Side-chain requirements for an antibody against a halobacterial output domain

The site on the Halobacterial output domain-containing protein of Halobaculum salinum poses a mixed chemical problem. Its strands set aromatic and small side chains beside charged ones, and its loops add prolines and more charge, so a binder must cover nonpolar surface while compensating the polar groups it removes from water.

Target: MDSHPPNSSAPPADGRQARTPNTYHVRHDPAGAADVTTTVVHALADAMGTDVTGIEFSLHDSVDPEALDRLFAPRDDGTPRPPGHVAFSVEGYRVTVYSGGDIAITPPRTSPCG

Starting antibody Fv: VH: QVQLQQSGAELVRPGTSVKISCKASGYDFTYTFIGWVKQRPGHGLEWIGDILMVFDPGNYNEKFKGKATLTADTSSSTAYMQLSSLTSEDSAVYFCATIDGTLDYWGQGTTLTVSS VL: DIQMTQSSSSFSVSLGDRTTITCKASEDIKKFLAWFQQKPGNAPRLLISGASNLETGVPSRFSGSGSGKDYTLSITSLQTEDVATYYCQQLKSVPLTFGGGTKLEIK

Predicted starting complex, target first:
């Protein structure tokens, strides 16, 4: 199933049922108490249709944690980093974390939870 | 009806730049990745990169960093690919496609000919 | 980068016969694989996603199978409209590499 947090928008009329857009979007607050890894875990749980405690995936095997930390850290000389992103896959879900805090999650064409 | 309409064929000289457009219609593409694929005559397909219509920057195949620049204008539902410092190796057909787990709806292709 | 190899660049096959097209990945791609059909002058068309899931509107004579590194597209009861080049693509990791293509000809 093209799983996602649902919205109630009507699909386009074209002879096959078009679902809502397949890319889930969430916002991470870089100044908030939770780290970006926590936001990604919750977003993946929502996209897969499971709760956080039922997730059967490991984020640490899929992404370099230092790459995620560097997105939001200033350079060694204290200047801001230019806008950037980190892209990786967890269980076939493509995750893109943008330096502004936006996270895009694109499910595989055929979700394992189905 | 989902459609991707690409800009027309280009004939250009080496060392110049070109910008290919890909206009999407048929539903709300705000949170849709648009991917770009290169096909040289008699060759296979190469993934160049993709861009989420609402966010910059794009994701790139390392092979095309510095060659391709992906941008988007959400208000016109149009994705763009600029190719710079053109050489004969850049002569190809270039496709845009929506990404829904994989490349789904494809544009008609844009033929680029770089003539010395 | 994950390399995708299609061992045959072309086949000649009789109408009504069964044919298979193979695709090998340089590492385990966990069934994150798509098959595309491309006819001359046209854009590619998605046939199969997730190694085995037939896309809407694709004839049931097409099927996909495989796991790990080894994947197969099968066409039973070949028709004239199946004359095309077929590409696999892995979707496990960036860059999203394609196989070199297999051209299918009748006769």
């Amino acid at each position: 199933m093209d799983s996602h947090p649902p919205n109630s928008s009507a699909p386009p009329a074209d002879g096959r049922q078009a679902r809502t857009p397949n890319t889930y979007h969430v916002r991470h607050d870089p100044a908030g108490a939770a780290d970006v890894t926590t936001t990604v875990v919750h977003a993946l749980a929502d996209a897969m249709g499971t709760d956080v405690t039922g997730i059967e995936f490991s984020l640490h095997d899929s992404v370099d944690p230092e790459a995620l930390d560097r997105l939001f850290a200033p350079r060694d000389d204290g200047t801001p980093r230019p806008p950037g992103h980190v892209a990786f896959s967890v269980e076939g879900y493509r995750v893109t974390v943008y330096s502004g805090g936006d996270i895009a999650i694109t499910p595989p064409r055929t979700s394992p939870c189905g | 009806q989902v459609q991707l309409q690409q800009s027309g064929a280009e004939l250009v000289r080496p060392g110049t730049s070109v910008k290919i457009s890909c206009k999407a219609s048929g539903y709300d593409f705000t949170y849709t990745f648009i991917g770009w694929v290169k096909q040289r005559p008699g060759h296979g397909l190469e993934w160049i990169g993709d861009i989420l219509m609402v966010f910059d920057p794009g994701n790139y195949n390392e092979k095309f960093k510095g060659k391709a620049t992906l941008t988007a204008d959400t208000s016109s539902s149009t994705a763009y690919m600029q190719l710079s410092s053109l050489t004969s190796e850049d002569s190809a057909v270039y496709f845009c496609a929506t990404i829904d787990g994989t490349l789904d709806y494809w544009g008609q292709g844009t033929t680029l000919t770089v003539s010395s | 980068d994950i390399q995708m190899t299609q061992s045959s660049s072309s086949f000649s096959v009789s109408l009504g016969d069964r044919t298979t097209i193979t695709c090998k990945a340089s590492e385990d791609i966990k069934k994150f694989l798509a098959w595309f059909q491309q006819k001359p002058g046209n854009a590619p068309r998605l046939l199969i996603s997730g190694a085995s899931n037939l896309e809407t509107g694709v004839p049931s004579r097409f099927s996909g199978s495989g796991s790990g590194k080894d994947y197969t597209l099968s066409i039973t009861s070949l028709q004239t409209e199946d004359v095309a080049t077929y590409y696999c693509q892995q979707l496990k990791s960036v860059p999203l590499t394609f196989g070199g293509g297999t051209k299918l000809e009748i006769k």

All structures and binding effects here are inferred by computation, not observed. Numbering is sequential along each chain; antibody residues are marked VH or VL, and unmarked residues belong to the target. Each mutant is compared with the parent sequence, the best design up to that point.

1. VH Y27V + VL N53Y changes a CDR-H1 tyrosine with no lasting target contact and a CDR-L2 asparagine that lies against T110 and hydrogen-bonds to it. With these changes, predicted affinity falls sharply. No reliable pose emerges. A bulky ring may crowd T110, but the two effects cannot be separated.

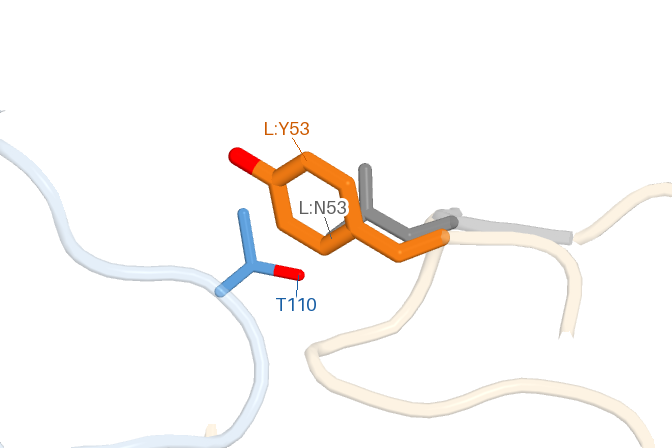
VL N53Y is overlaid on the earlier pose near T110, with the old side chain gray, the new one orange and the target blue. The close-ups each come from a single predicted structure, whose polar contacts are dashed; the text goes by what most predictions agree on, which may be fewer bonds.

2. VH F33T + VH G58E replaces a CDR-H1 ring resting on A104 and a CDR-H2 glycine with a backbone hydrogen bond to H85. The pair is expected to weaken the complex greatly. The pose is uncertain; lost nonpolar cover or an ill-placed charge could be responsible.

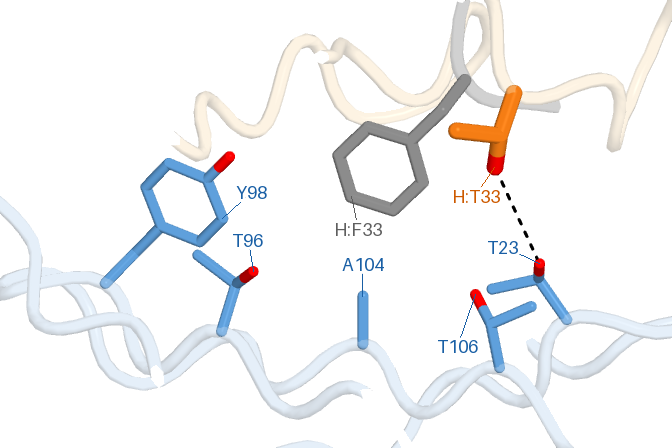
VH F33T is shown with T23, T96, Y98, A104 and T106.

3. VL K92L changes a CDR-L3 lysine that makes a backbone hydrogen bond to S89. In this mutant, modelled recognition is far poorer. The antibody cannot be placed confidently, and since leucine could form the same backbone bond, the contacts do not explain the loss.

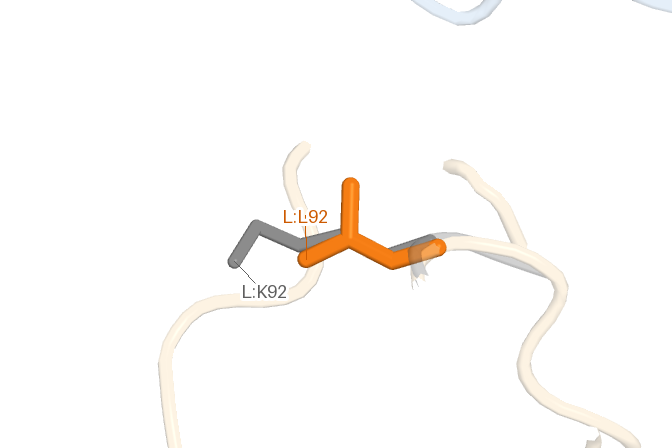
VL K92L is overlaid on the earlier pose.

4. VH D104E + VL F32V alters a CDR-H3 aspartate salt-bridged to R16 and R109 and a CDR-L1 ring against E91, G92 and P108. Affinity is predicted to decrease, so the starting design remains the parent sequence. No dependable pose is found. The longer acid may fit the arginines less well, although neither change is tested alone.

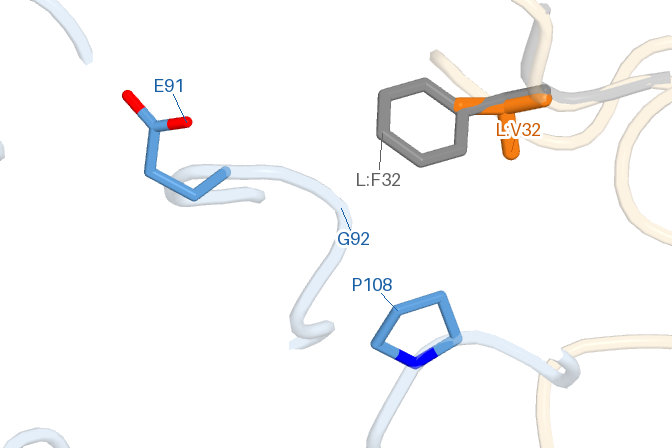
VL F32V is overlaid on the earlier pose beside E91, G92 and P108.

5. VL P95T replaces a CDR-L3 proline that has no persistent contact with the target. The change is expected to strengthen the complex greatly and is carried forward. Threonine makes no stable contact either, but neighbouring VL V94 now reaches F88. Removing the proline's backbone constraint may let the loop settle against the target strand.

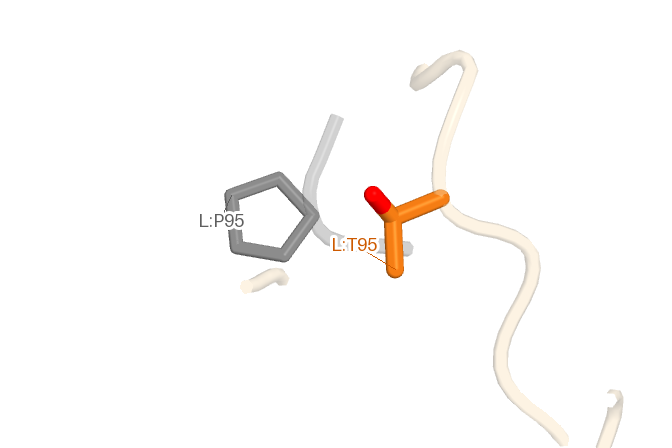
VL P95T is shown in close-up.

6. VH G58P changes the CDR-H2 glycine, which now only grazes H85. Predicted recognition is essentially unchanged, and glycine stays. Proline makes a backbone hydrogen bond to H85, and VH P57 meets G84, apparently with little net benefit.

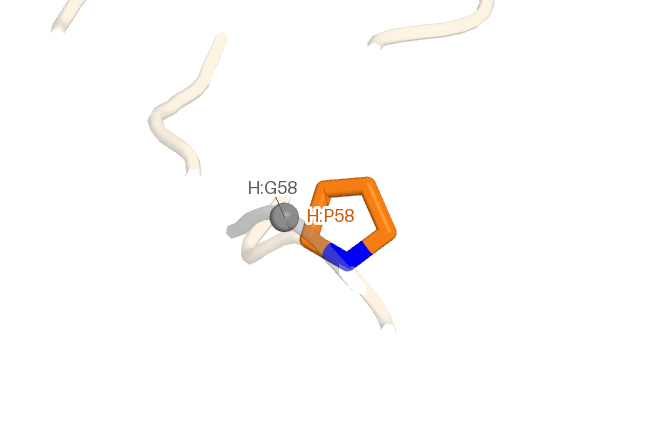
VH G58P is shown in close-up.

7. VH L52F + VH F55V changes two CDR-H2 residues, a leucine touching Y98 and a phenylalanine touching H25, Y98 and D102. With both changes, predicted affinity increases, and the mutant becomes the parent sequence. VH F52 spans T23, H25, Y98 and A104, while VH V55 retains Y98 and D102. The relocated ring probably covers the strands better, though the credit belongs to the pair.

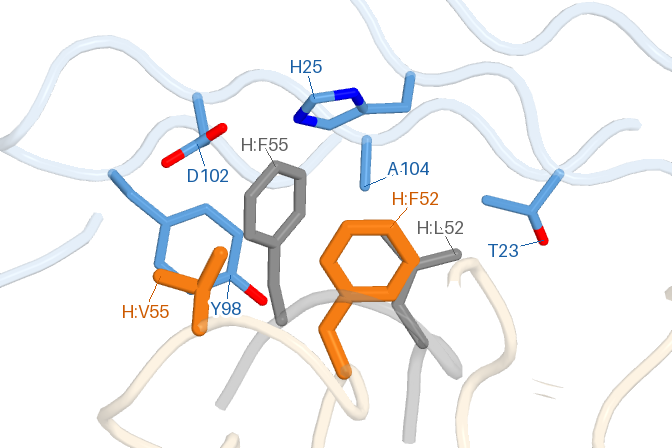
VH L52F + VH F55V is shown with T23, H25, Y98, D102 and A104.

8. VH F52W enlarges the ring now lying on T23, H25, Y98 and A104. This is expected to leave the complex about as stable, and phenylalanine is kept. Tryptophan adds I103 to those contacts, while VL N53 loses its packing against T110. Phenylalanine may already cover most of the useful surface.

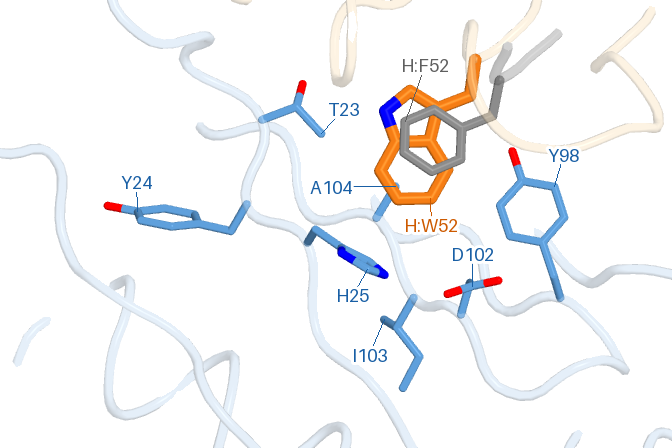
VH F52W is shown with target residues including T23, H25, Y98, I103 and A104.

9. VH P57I + VL V94F replaces a CDR-H2 proline against G84 and H85, and a CDR-L3 valine that touches A87, F88 and S89 and has a backbone hydrogen bond to R94. Modelled recognition is better, and both changes are retained. VH I57 contacts H85 and Y98. VL F94 lies against A87, F88 and R94, with backbone bonds to S89 and R94; VL L96 also reaches R94, while VL K92 loses its bond to S89. Broader nonpolar cover of the strands is a plausible reason, though neither change is isolated.

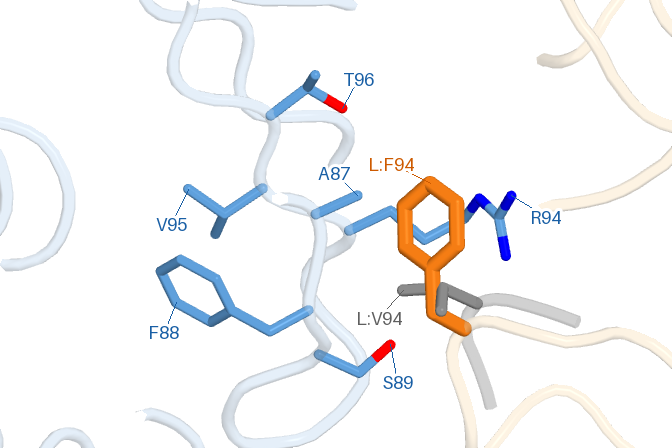
VL V94F is shown with A87, F88, S89, R94, V95 and T96.

10. VL F32Y adds a hydroxyl to the ring against E91, G92 and P108. Affinity is predicted to stay put, and the parent sequence stands. Tyrosine keeps E91 and G92 and hydrogen-bonds to the E91 backbone, but leaves P108. The new bond may merely repay the cost of displacing water.

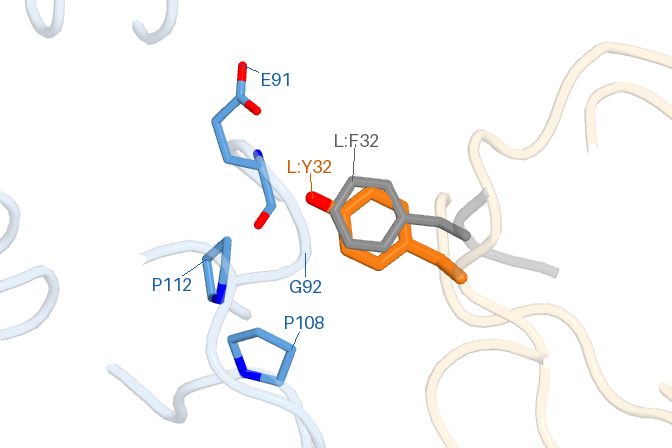
VL F32Y is shown with E91, G92, P108 and P112.

11. VH F33L + VH I57W replaces the ring on T23 and A104 and the isoleucine on H85 and Y98. The pair is expected to weaken the complex and is dropped. VH L33 keeps T23 but trades A104 for T106. VH W57 adds P83, G84 and a hydrogen bond to H85, and VH D104 regains its salt bridge to R16. Losing the ring over A104 may outweigh these gains, or tryptophan may carry its own cost.

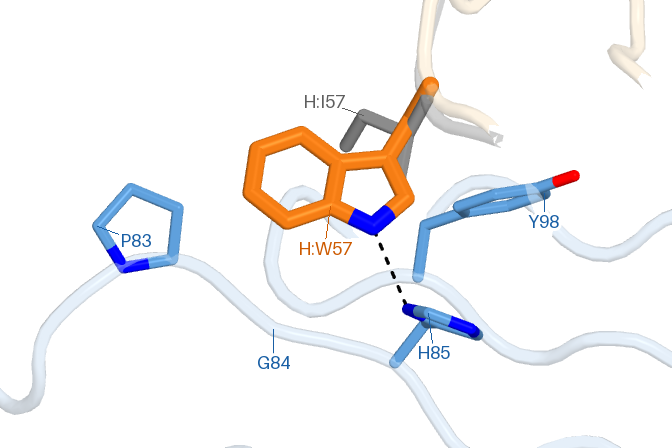
VH I57W is shown with P83, G84, H85 and Y98, the old binder overlaid on the new pose.

12. VH Y27Q changes the CDR-H1 tyrosine, which by now rests on T20 and P21. Predicted recognition is intact but no better, so tyrosine stays. Glutamine only brushes N22, while VL F32 gains P112. The tyrosine's loop contacts seem to contribute little.

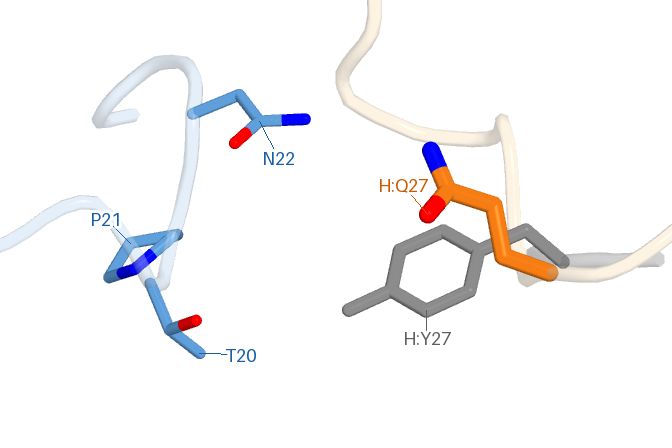
VH Y27Q is shown with T20, P21 and N22.

13. VH N59L + VL F32W alters a CDR-H2 asparagine hydrogen-bonded to H85 and the ring on E91, G92 and P108. Computed affinity stays about level, and neither change is kept. VH L59 touches H85 and T96, while VH I57 loses H85. VL W32 extends to S111 and P112, VL K31 meets P112, and VL S49 and VL N53 gain hydrogen bonds to T110 and S111, respectively. Gains along this loop may be weak, or offset by losses at H85.

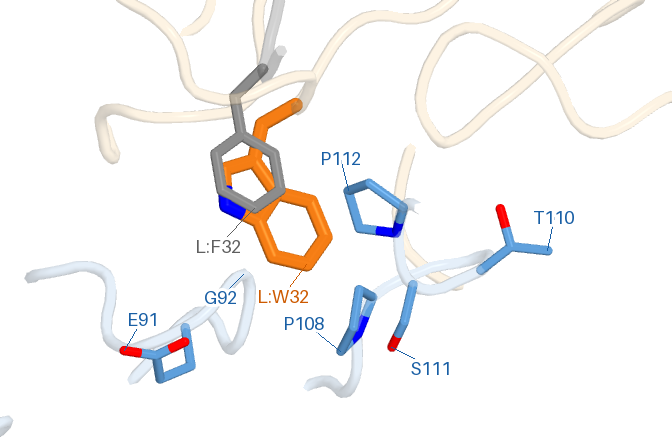
VL F32W is shown with E91, G92, P108, T110, S111 and P112.

14. VH V55I + VL N53K changes the valine on Y98 and D102 and the asparagine bonded to T110. The complex is expected to be about as strong, leaving the parent sequence in place. Isoleucine keeps the same partners, lysine touches T110 without a hydrogen bond, and the backbone bond to S89 passes from VL F94 to VL K92. The T110 bond appears dispensable.

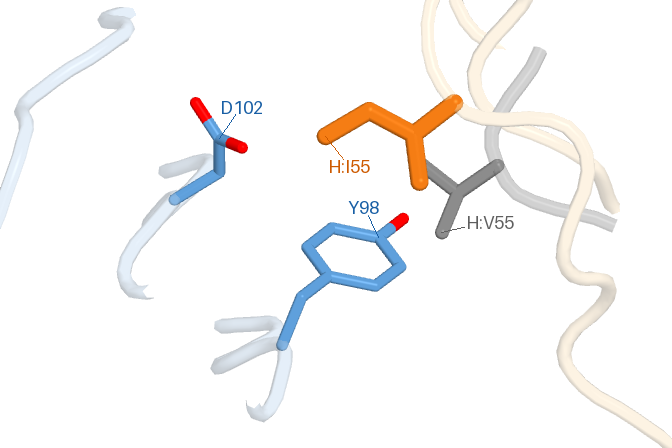
VH V55I is shown with Y98 and D102.

15. VH Y27G + VL N53E removes the ring on T20 and P21 and makes the partner of T110 acidic. Modelled recognition is much the same, and the mutant is not adopted. The pose shifts; glycine has no stable contact, glutamate touches T110 without a hydrogen bond, and VL F32 gains P112. Such tolerance suggests, without proving it, that the ring introduced by VL N53Y is the difficulty in mutant 1.

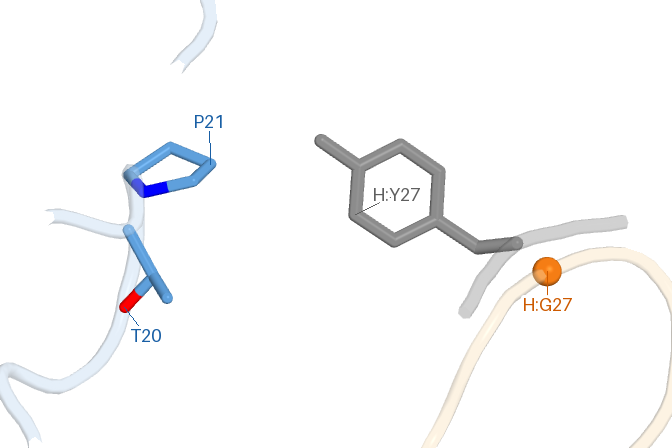
VH Y27G is shown with T20 and P21.

16. VH D50S removes the CDR-H2 carboxylate that forms a salt bridge with R94. With this change, predicted affinity drops steeply, so aspartate stays. No trustworthy pose remains. Serine probably leaves R94 without a countercharge in an otherwise largely nonpolar contact.

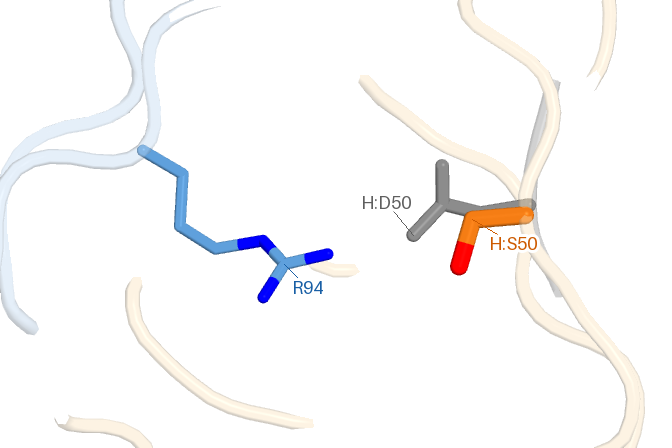
VH D50S is overlaid on the earlier pose beside R94.

17. VH Y31S + VL F32S removes a CDR-H1 ring on H25 and the CDR-L1 ring on E91, G92 and P108. The pair is expected to leave the strength of the complex roughly unchanged and is not retained. VH S31 only skims T23 and H25, and VL S32 makes no lasting contact. Both rings therefore seem secondary, which points tentatively to VH D104E as the liability in mutant 4.

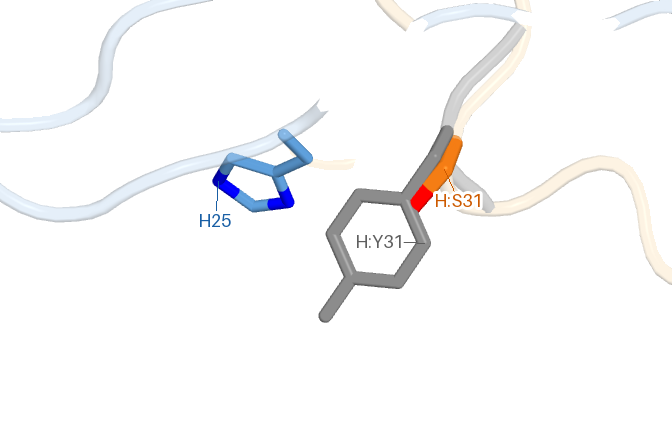
VH Y31S is shown with H25, the old binder overlaid on the new pose.

The best design overall is mutant 9, which carries VH L52F + VH F55V + VH P57I + VL V94F + VL P95T. Its modelled interface is confident, and it is predicted to bind far better than the starting antibody.

Final sequence: VH: QVQLQQSGAELVRPGTSVKISCKASGYDFTYTFIGWVKQRPGHGLEWIGDIFMVVDIGNYNEKFKGKATLTADTSSSTAYMQLSSLTSEDSAVYFCATIDGTLDYWGQGTTLTVSS VL: DIQMTQSSSSFSVSLGDRTTITCKASEDIKKFLAWFQQKPGNAPRLLISGASNLETGVPSRFSGSGSGKDYTLSITSLQTEDVATYYCQQLKSFTLTFGGGTKLEIK

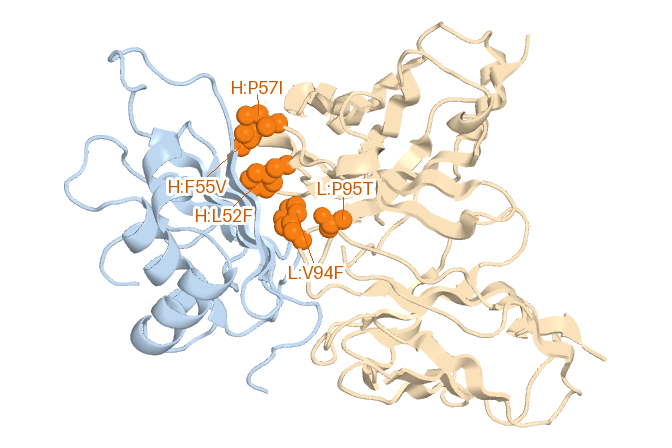
The final complex shows the target in pale blue and the binder in pale orange, with side chains that differ from the start as orange spheres.

The predictions favor nonpolar cover of the target's strands together with acidic partners for its arginines. The clearest charge requirement is VH D50 opposite R94. VH D100, VH D104 and VL E55 pair with R109, although none is tested alone. Over T23, H25, Y98 and A104, the favored arrangement has aromatic rings at VH 33 and VH 52, flanked by branched aliphatic residues at VH 55 and VH 57. In CDR-L3, it has phenylalanine at VL 94 against A87, F88 and R94, and threonine in place of proline at VL 95, which brings a large predicted gain without steady contact of its own.

The predictions argue against removing the acid at VH 50 or placing leucine at VL 92. Less certainly, because the evidence comes from paired changes, they disfavor losing the ring at VH 33, lengthening VH D104 or placing tyrosine at VL 53. In the improved design, VH 27, VH 31 and VL 32 tolerate much smaller side chains, and enlarging the ring at VH 52 or VL 32 adds contacts without a predicted gain in affinity.